Q: How does a binder grip a surface where acidic side chains, which are costly to strip of water, lie near a patch of proline and phenylalanine? That is the problem on GpC from Enterobacterales.

The target, possibly one domain of the protein, is: MLIGEKIRVIRESEDLTREEFCGLIDVPIGTLRRYETGRIENIGGEVLIKIVNHPRFFKYMNWLMTGKTNEAAGQISPSLSPDGPENTSSSQKSRKTGTQPG

The starting nanobody is: EVQLLESGGGEVQPGGSLRLSCAASGFTFSGQTMSWYRQAPGKQREWVSTISISGNPHYAESVKGRFTISRDNAKNTLYLQMSSLRAEDTAVYYCATDMMIYGSGSPGGYYEYWGQGTLVTVKP

Modelled complex:
Amino acid sequence: MLIGEKIRVIRESEDLTREEFCGLIDVPIGTLRRYETGRIENIGGEVLIKIVNHPRFFKYMNWLMTGKTNEAAGQISPSLSPDGPENTSSSQKSRKTGTQPG
Amino acid sequence: EVQLLESGGGEVQPGGSLRLSCAASGFTFSGQTMSWYRQAPGKQREWVSTISISGNPHYAESVKGRFTISRDNAKNTLYLQMSSLRAEDTAVYYCATDMMIYGSGSPGGYYEYWGQGTLVTVKP
């Protein structure tokens, strides 16, 4: 899976449009479109850093960078990936966005 | 104890202006990306605007050119200046932020924080 495709899967698993995602990570939308469509093979390290340092997406850091998870450390794959958590009938949990405090 | 409190909503005529404020407490405001969302009656909550830690604004297409997001880190306050208001802007407006919480006694993790909202009504 290309890294731009992984970014798209993270965004879609969080139920985000490109506009909202780019706002959250502070990336120009044209840059994200080029990454997700594969027009740029090498994604800039700054963009990757902005994604993995955002609290909402930090949980995907290991998967985005290595393709591996570490559930004991809270590191998971996105629900819409082939490697999604609960690869059984529990897929409805994986489409929830965020949690309320408390 | 994170708190977000919106204010500044009210009734306005089409073409009018309002300024929303969101007072934040219980966290380091300057270290957080801040967002505005809105929800019209019977509709899903939709994203309006986000301002980065560096102050870079981002807008939904439906509000570009009419709304301006800003932040005052000294006052821990997020703003949304709304102008050229239309009937479709009628909604409850929420400020929001995402945080990673680390600490003893609480489960560490990712949390979404939302205010209770402020109502904006644009008269037909």

A: The structures and binding effects here are all inferred by computation, not observed. Numbering runs sequentially along each chain, without an antibody scheme.

Initially, binder framework residue Y37 hydrogen-bonds to target E20, W47 lies against target E19 and E20, and E61 sits near the like-charged E19. In the binder's CDR2 loop, T50 meets target G23, while S52, N56 and H58 hydrogen-bond to target D26. In CDR3, D98 meets target H54, M100 covers target P55 and F58, and Y110 rests on target P55 and R56.

Q: What is your best estimate for the binder edits D98R and Y110A together?

A: They greatly weaken binding, by this estimate. CDR3 reverses a charge beside target H54 and loses the ring against P55 and R56. The mutant has no reliable placement, and neither edit can be blamed alone.

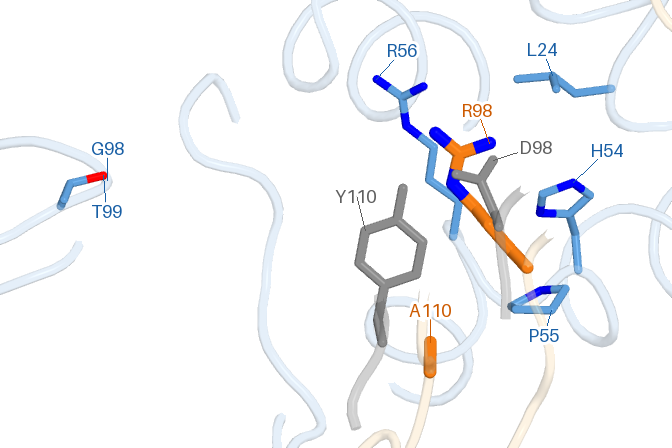
D98R and Y110A are shown near target H54, P55 and R56, with old side chains gray, new ones orange and target residues blue. These views use one predicted model apiece and draw its polar contacts as dashes; the text follows the consensus of the predictions, so the two can differ.

Q: Any binding benefit from H58N?

A: None, it's a large predicted liability. This CDR2 histidine lies against target G23 and hydrogen-bonds to D26. Asparagine can also hydrogen-bond, but yields no convincing complex, so the ring's shape or reach may matter.

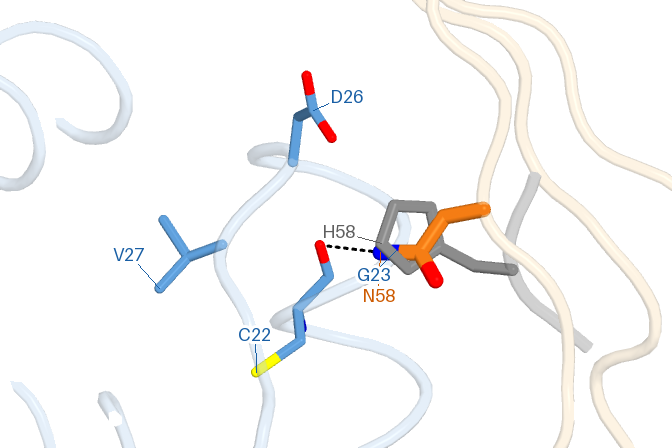
H58N is shown beside target G23 and D26.

Q: Does the Y110P mutant bind less or more avidly than the incumbent, the best design so far?

A: Far less avidly, as modelled. Proline removes the aromatic surface against target P55 and R56 and constrains the CDR3 backbone. Either could explain the lack of a dependable pose.

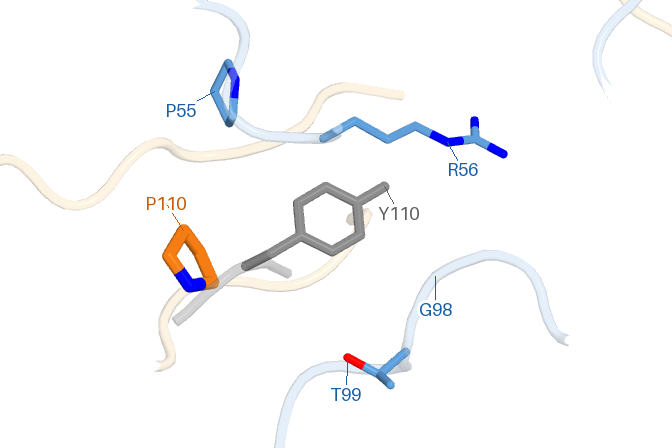
Y110P is overlaid on the earlier pose near target P55 and R56.

Q: So if I introduce S35T and S52Y, does binding go down?

A: Yes, predicted binding drops sharply. S35 in CDR1 only grazes target L24, whereas binder S52 hydrogen-bonds to target D26. Tyrosine may be too bulky there, but the mutant's placement is uncertain and the edits aren't separated.

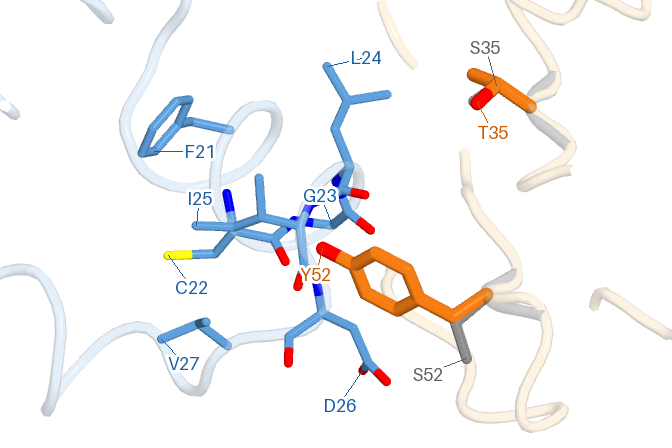
S35T and S52Y are overlaid on the earlier pose near target L24 and D26.

Q: Does H58L with Y59N improve recognition of the target?

A: No, modelled recognition is far worse, with no trustworthy pose. Leucine cannot supply histidine's hydrogen bond to target D26. Its CDR2 neighbour Y59 only brushes target E19, though that edit may contribute too.

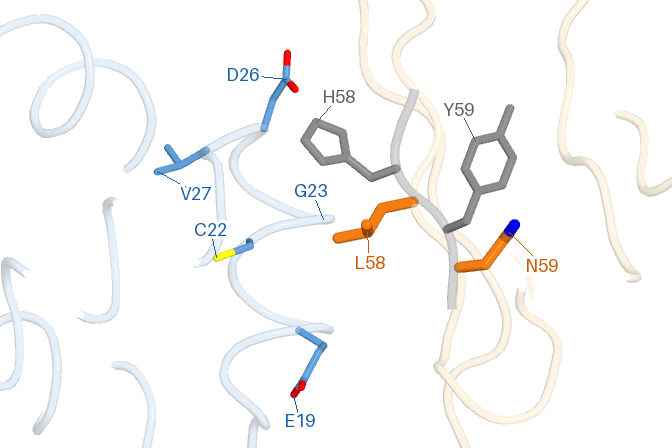
H58L and Y59N are shown with target E19, G23 and D26.

Q: Would D98P with E112Q strengthen, weaken or preserve binding?

A: Weaken it greatly, by this estimate. Binder D98 touches target H54, while E112, also in CDR3, has no lasting contact. Proline might distort the loop, but there is no reliable complex to confirm that.

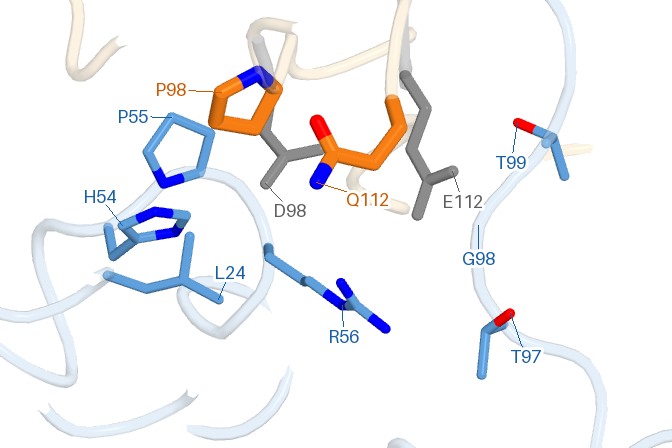
D98P and E112Q are overlaid on the earlier pose near target H54, P55 and R56.

Q: Any benefit from D98F with Y110E?

A: None, the pair is a predicted liability. In a shifted pose, phenylalanine reaches beyond target H54 to P55 and R56. Glutamate keeps contact with target R56 and forms a salt bridge to K59, but leaves P55. The new contacts may not repay the loss of tyrosine.

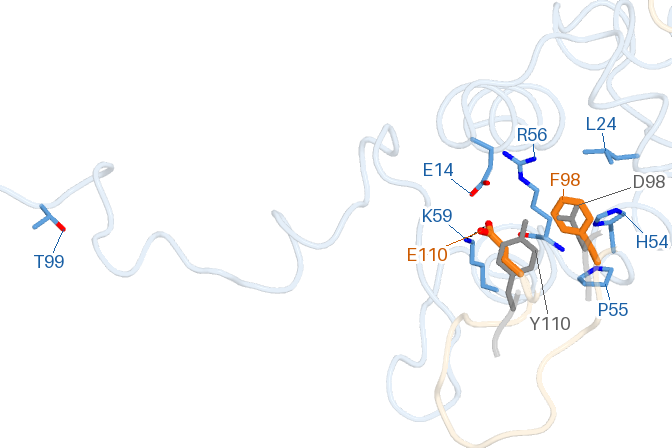
D98F and Y110E are shown with target H54, P55, R56 and K59.

Q: Does Y111S bind less or more avidly than the incumbent?

A: Far more avidly, the prediction says, and it becomes the incumbent. This CDR3 tyrosine only skims target Q100, and serine makes no persistent contact. The pose moves, so shedding bulk may let the binder settle better, but the contacts themselves don't explain the gain.

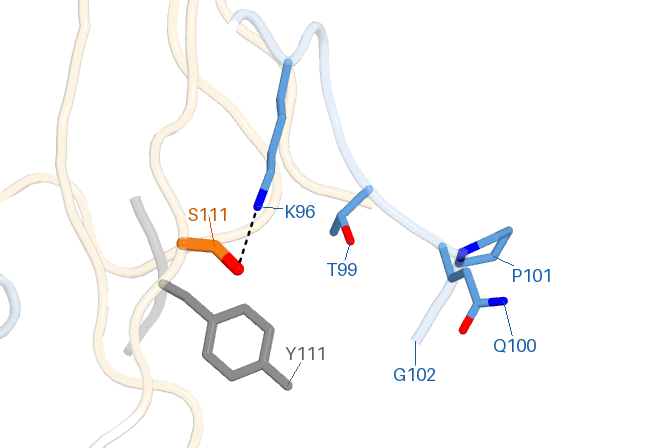
Y111S is shown near target T99, Q100 and P101.

Q: If I add D98Y and Y110R to that, does binding go down?

A: Yes, it is expected to drop. As the pose adjusts, the new tyrosine keeps target H54, adds L24, P55 and R56, and hydrogen-bonds to R56. The arginine, however, loses Y110's hold on target P55 and R56, which may outweigh those additions.

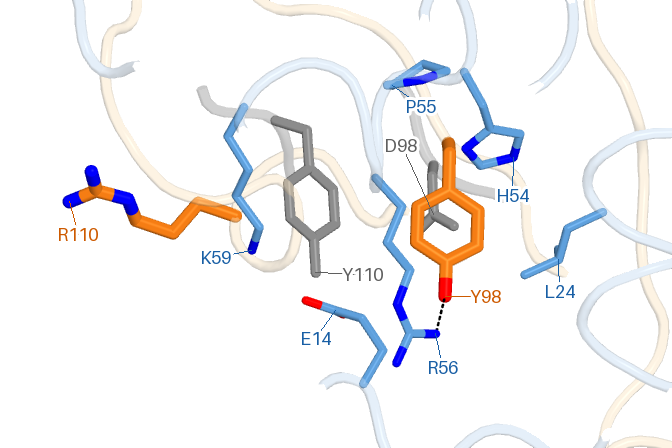
D98Y and Y110R are shown with target L24, H54, P55 and R56.

Q: Does Y110I improve recognition?

A: No, computed recognition worsens greatly. The binder shifts, and isoleucine retains target R56 but not P55. Hydrophobicity alone seems a poor substitute for a broad ring spanning both.

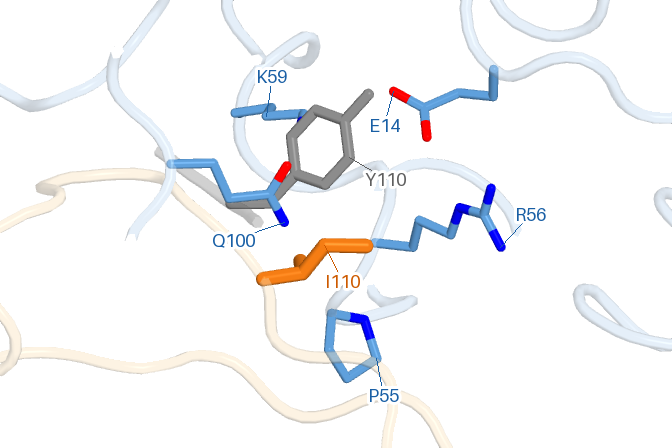
Y110I is shown beside target P55 and R56.

Q: What is your estimate for T33V?

A: It roughly preserves binding, by this estimate, and isn't kept. Threonine and the similarly shaped valine both graze target G23 and L24 from CDR1. The altered pose brings hydrogen bonds from binder S111 to target S94 and between the backbones of binder W114 and target G98, plus a salt bridge from binder E112 to target K93, without evident net gain.

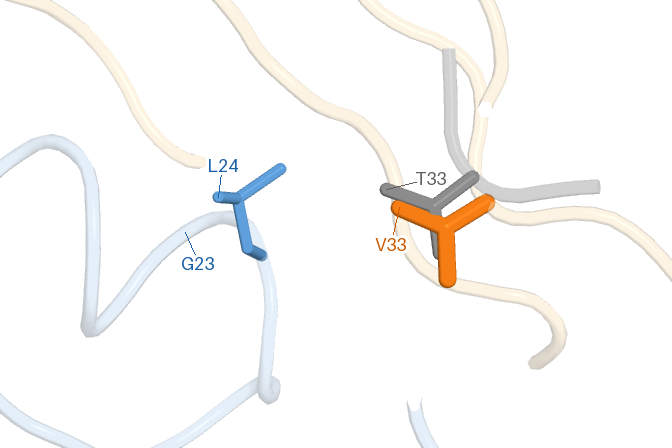
T33V is shown beside target G23 and L24.

Q: Any binding benefit from M99Y?

A: None, it's a severe predicted liability. This CDR3 methionine has only glancing contact with target P55, yet tyrosine leaves no credible pose. Perhaps a rigid ring fits poorly within the loop.

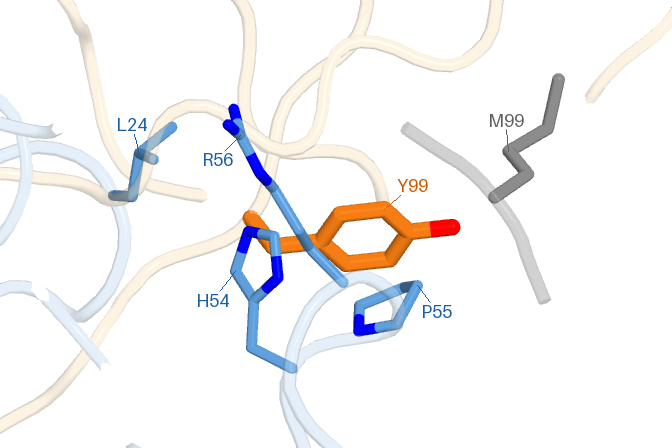
M99Y is overlaid on the earlier pose near target H54 and P55.

Q: Is binding less or more avid with M99V and Y102R?

A: Much less avid, as modelled. The pose changes, but valine grazes target P55 as methionine does, and CDR3 position 102 has no stable contact either way. The contacts leave this loss unexplained.

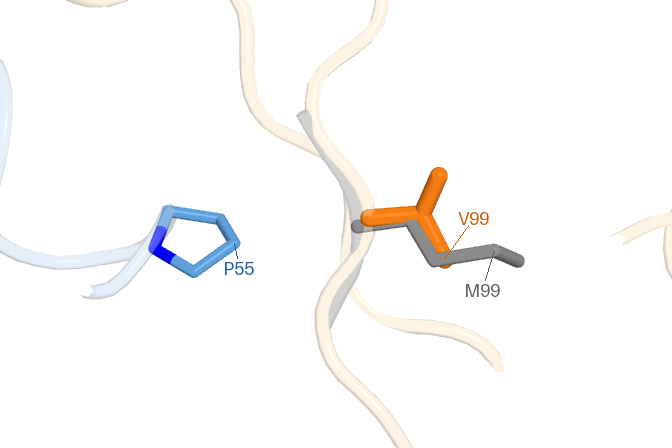
M99V is shown beside target P55.

Q: So if I introduce D98A and M100R, does binding go down?

A: No, predicted binding goes up, and both edits join Y111S in the incumbent. With the binder repositioned, alanine only brushes target H54 and P55, while arginine takes over methionine's contacts with P55 and F58. Arginine's long stem can pack while its tip stays hydrated, and alanine may spare the cost of burying an acid. This mutant cannot apportion the credit.

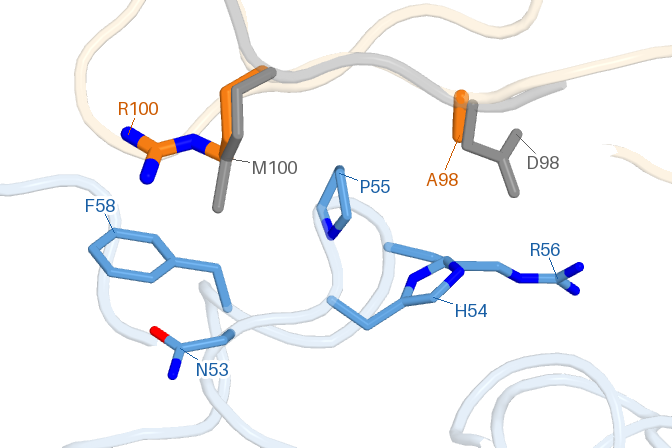
D98A and M100R are shown with target H54, P55 and F58.

Q: Does M99L with R100M improve recognition?

A: No, predicted recognition worsens. Despite a shift in pose, leucine still skims target P55, and the restored methionine meets P55 and F58 as arginine does. Losing the charge might matter, but the contacts don't settle it.

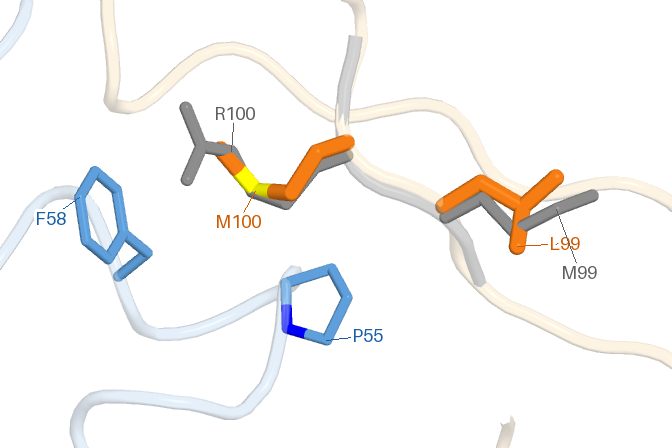
M99L and R100M are shown with target P55 and F58.

Q: Would Q32S with M99L strengthen, weaken or preserve binding?

A: Roughly preserve it, by this estimate, so the incumbent stays. The pose moves, but CDR1 position 32 has no steady partner before or after, and leucine again grazes target P55. M99L thus looks tolerable, pointing to R100M as the likelier cause of the previous loss.

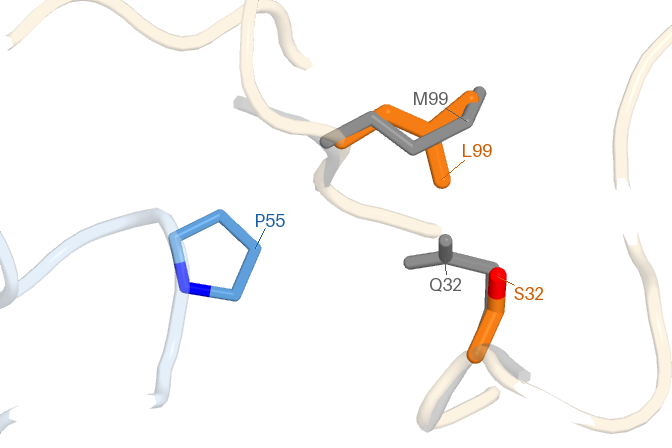
Q32S and M99L are shown with target P55, the old binder overlaid on the new pose.

Q: Any benefit from R100V?

A: None, it's a predicted liability. In the shifted complex, valine keeps target P55 but loses F58, probably because it is too short to span both.

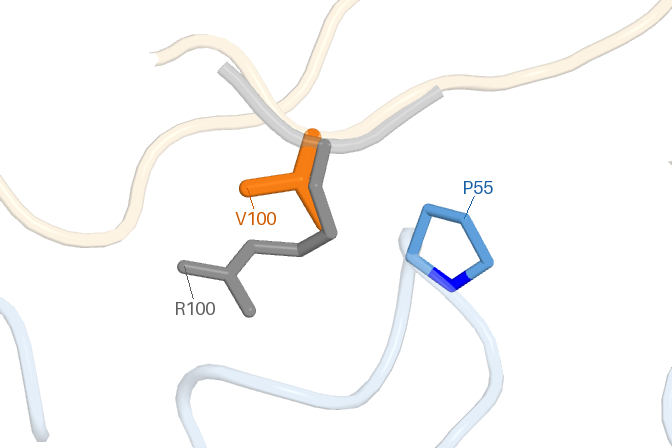
R100V is shown beside target P55, the old binder overlaid on the new pose.

Q: Does E112W bind less or more avidly than the incumbent?

A: Far less avidly, by prediction. The CDR3 glutamate now lightly touches target R56, and the mutant cannot be placed with confidence. Lost charge attraction or added bulk could be responsible.

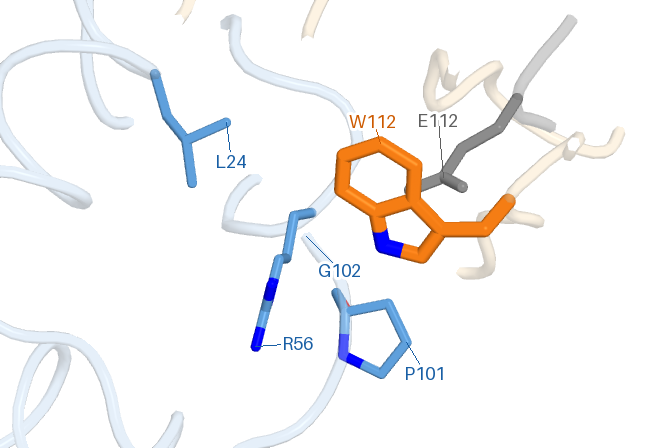
E112W is shown near target L24 and R56.

Q: If I introduce S54E and S106Y, does binding go down?

A: No, modelled binding holds about steady, and neither edit is kept. Neither serine has a lasting target contact. The CDR2 glutamate comes near the like-charged target D26, while the CDR3 tyrosine finds no regular partner. Any repulsion appears small or offset.

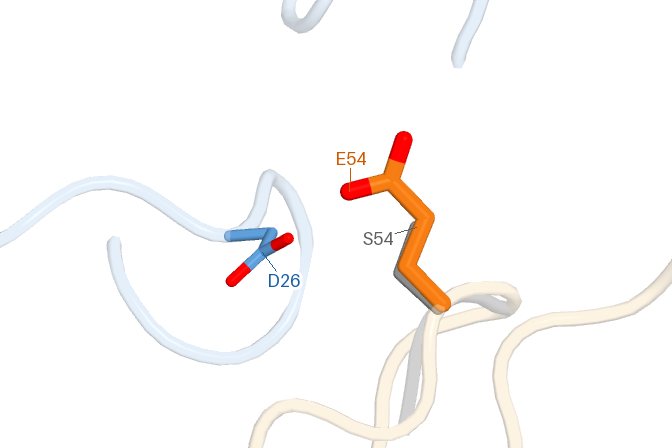
S54E is shown near target D26.

Q: Which design comes out best overall?

A: The one carrying D98A, M100R and Y111S, predicted to bind far better than the start through a confidently modelled interface.

Its sequence is: EVQLLESGGGEVQPGGSLRLSCAASGFTFSGQTMSWYRQAPGKQREWVSTISISGNPHYAESVKGRFTISRDNAKNTLYLQMSSLRAEDTAVYYCATAMRIYGSGSPGGYSEYWGQGTLVTVKP

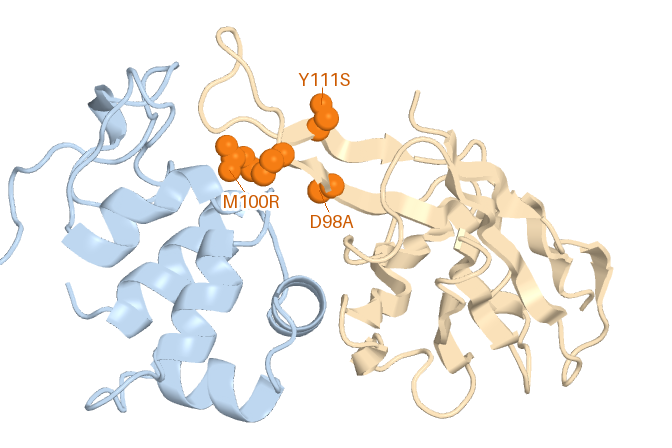
The whole final complex is shown with the target pale blue, the binder pale orange and the D98A, M100R and Y111S side chains as orange spheres.

Q: What does this target want from a binder?

A: The predictions favor hydrogen-bond donors facing its acids: binder Y37 at target E20, and binder S52, N56 and H58 around target D26. Of these, histidine at 58 has the most direct support. Binder W47 against target E19 and E20, T50 against target G23, P107 against target A73 and a backbone hydrogen bond between binder E61 and target E19 also feature, though no edit tests them.

In CDR3, they favor tyrosine at 110 across target P55 and R56, and a long side chain at 100, preferably arginine, across target P55 and F58. Serine is preferred to tyrosine at binder position 111, and alanine suits 98, at least alongside R100.

They argue against replacing binder H58 or Y110, shortening R100, or placing large rings at 99 or 112. Extra contacts alone do not assure better predicted binding, and residues that scarcely touch the target can still change it greatly.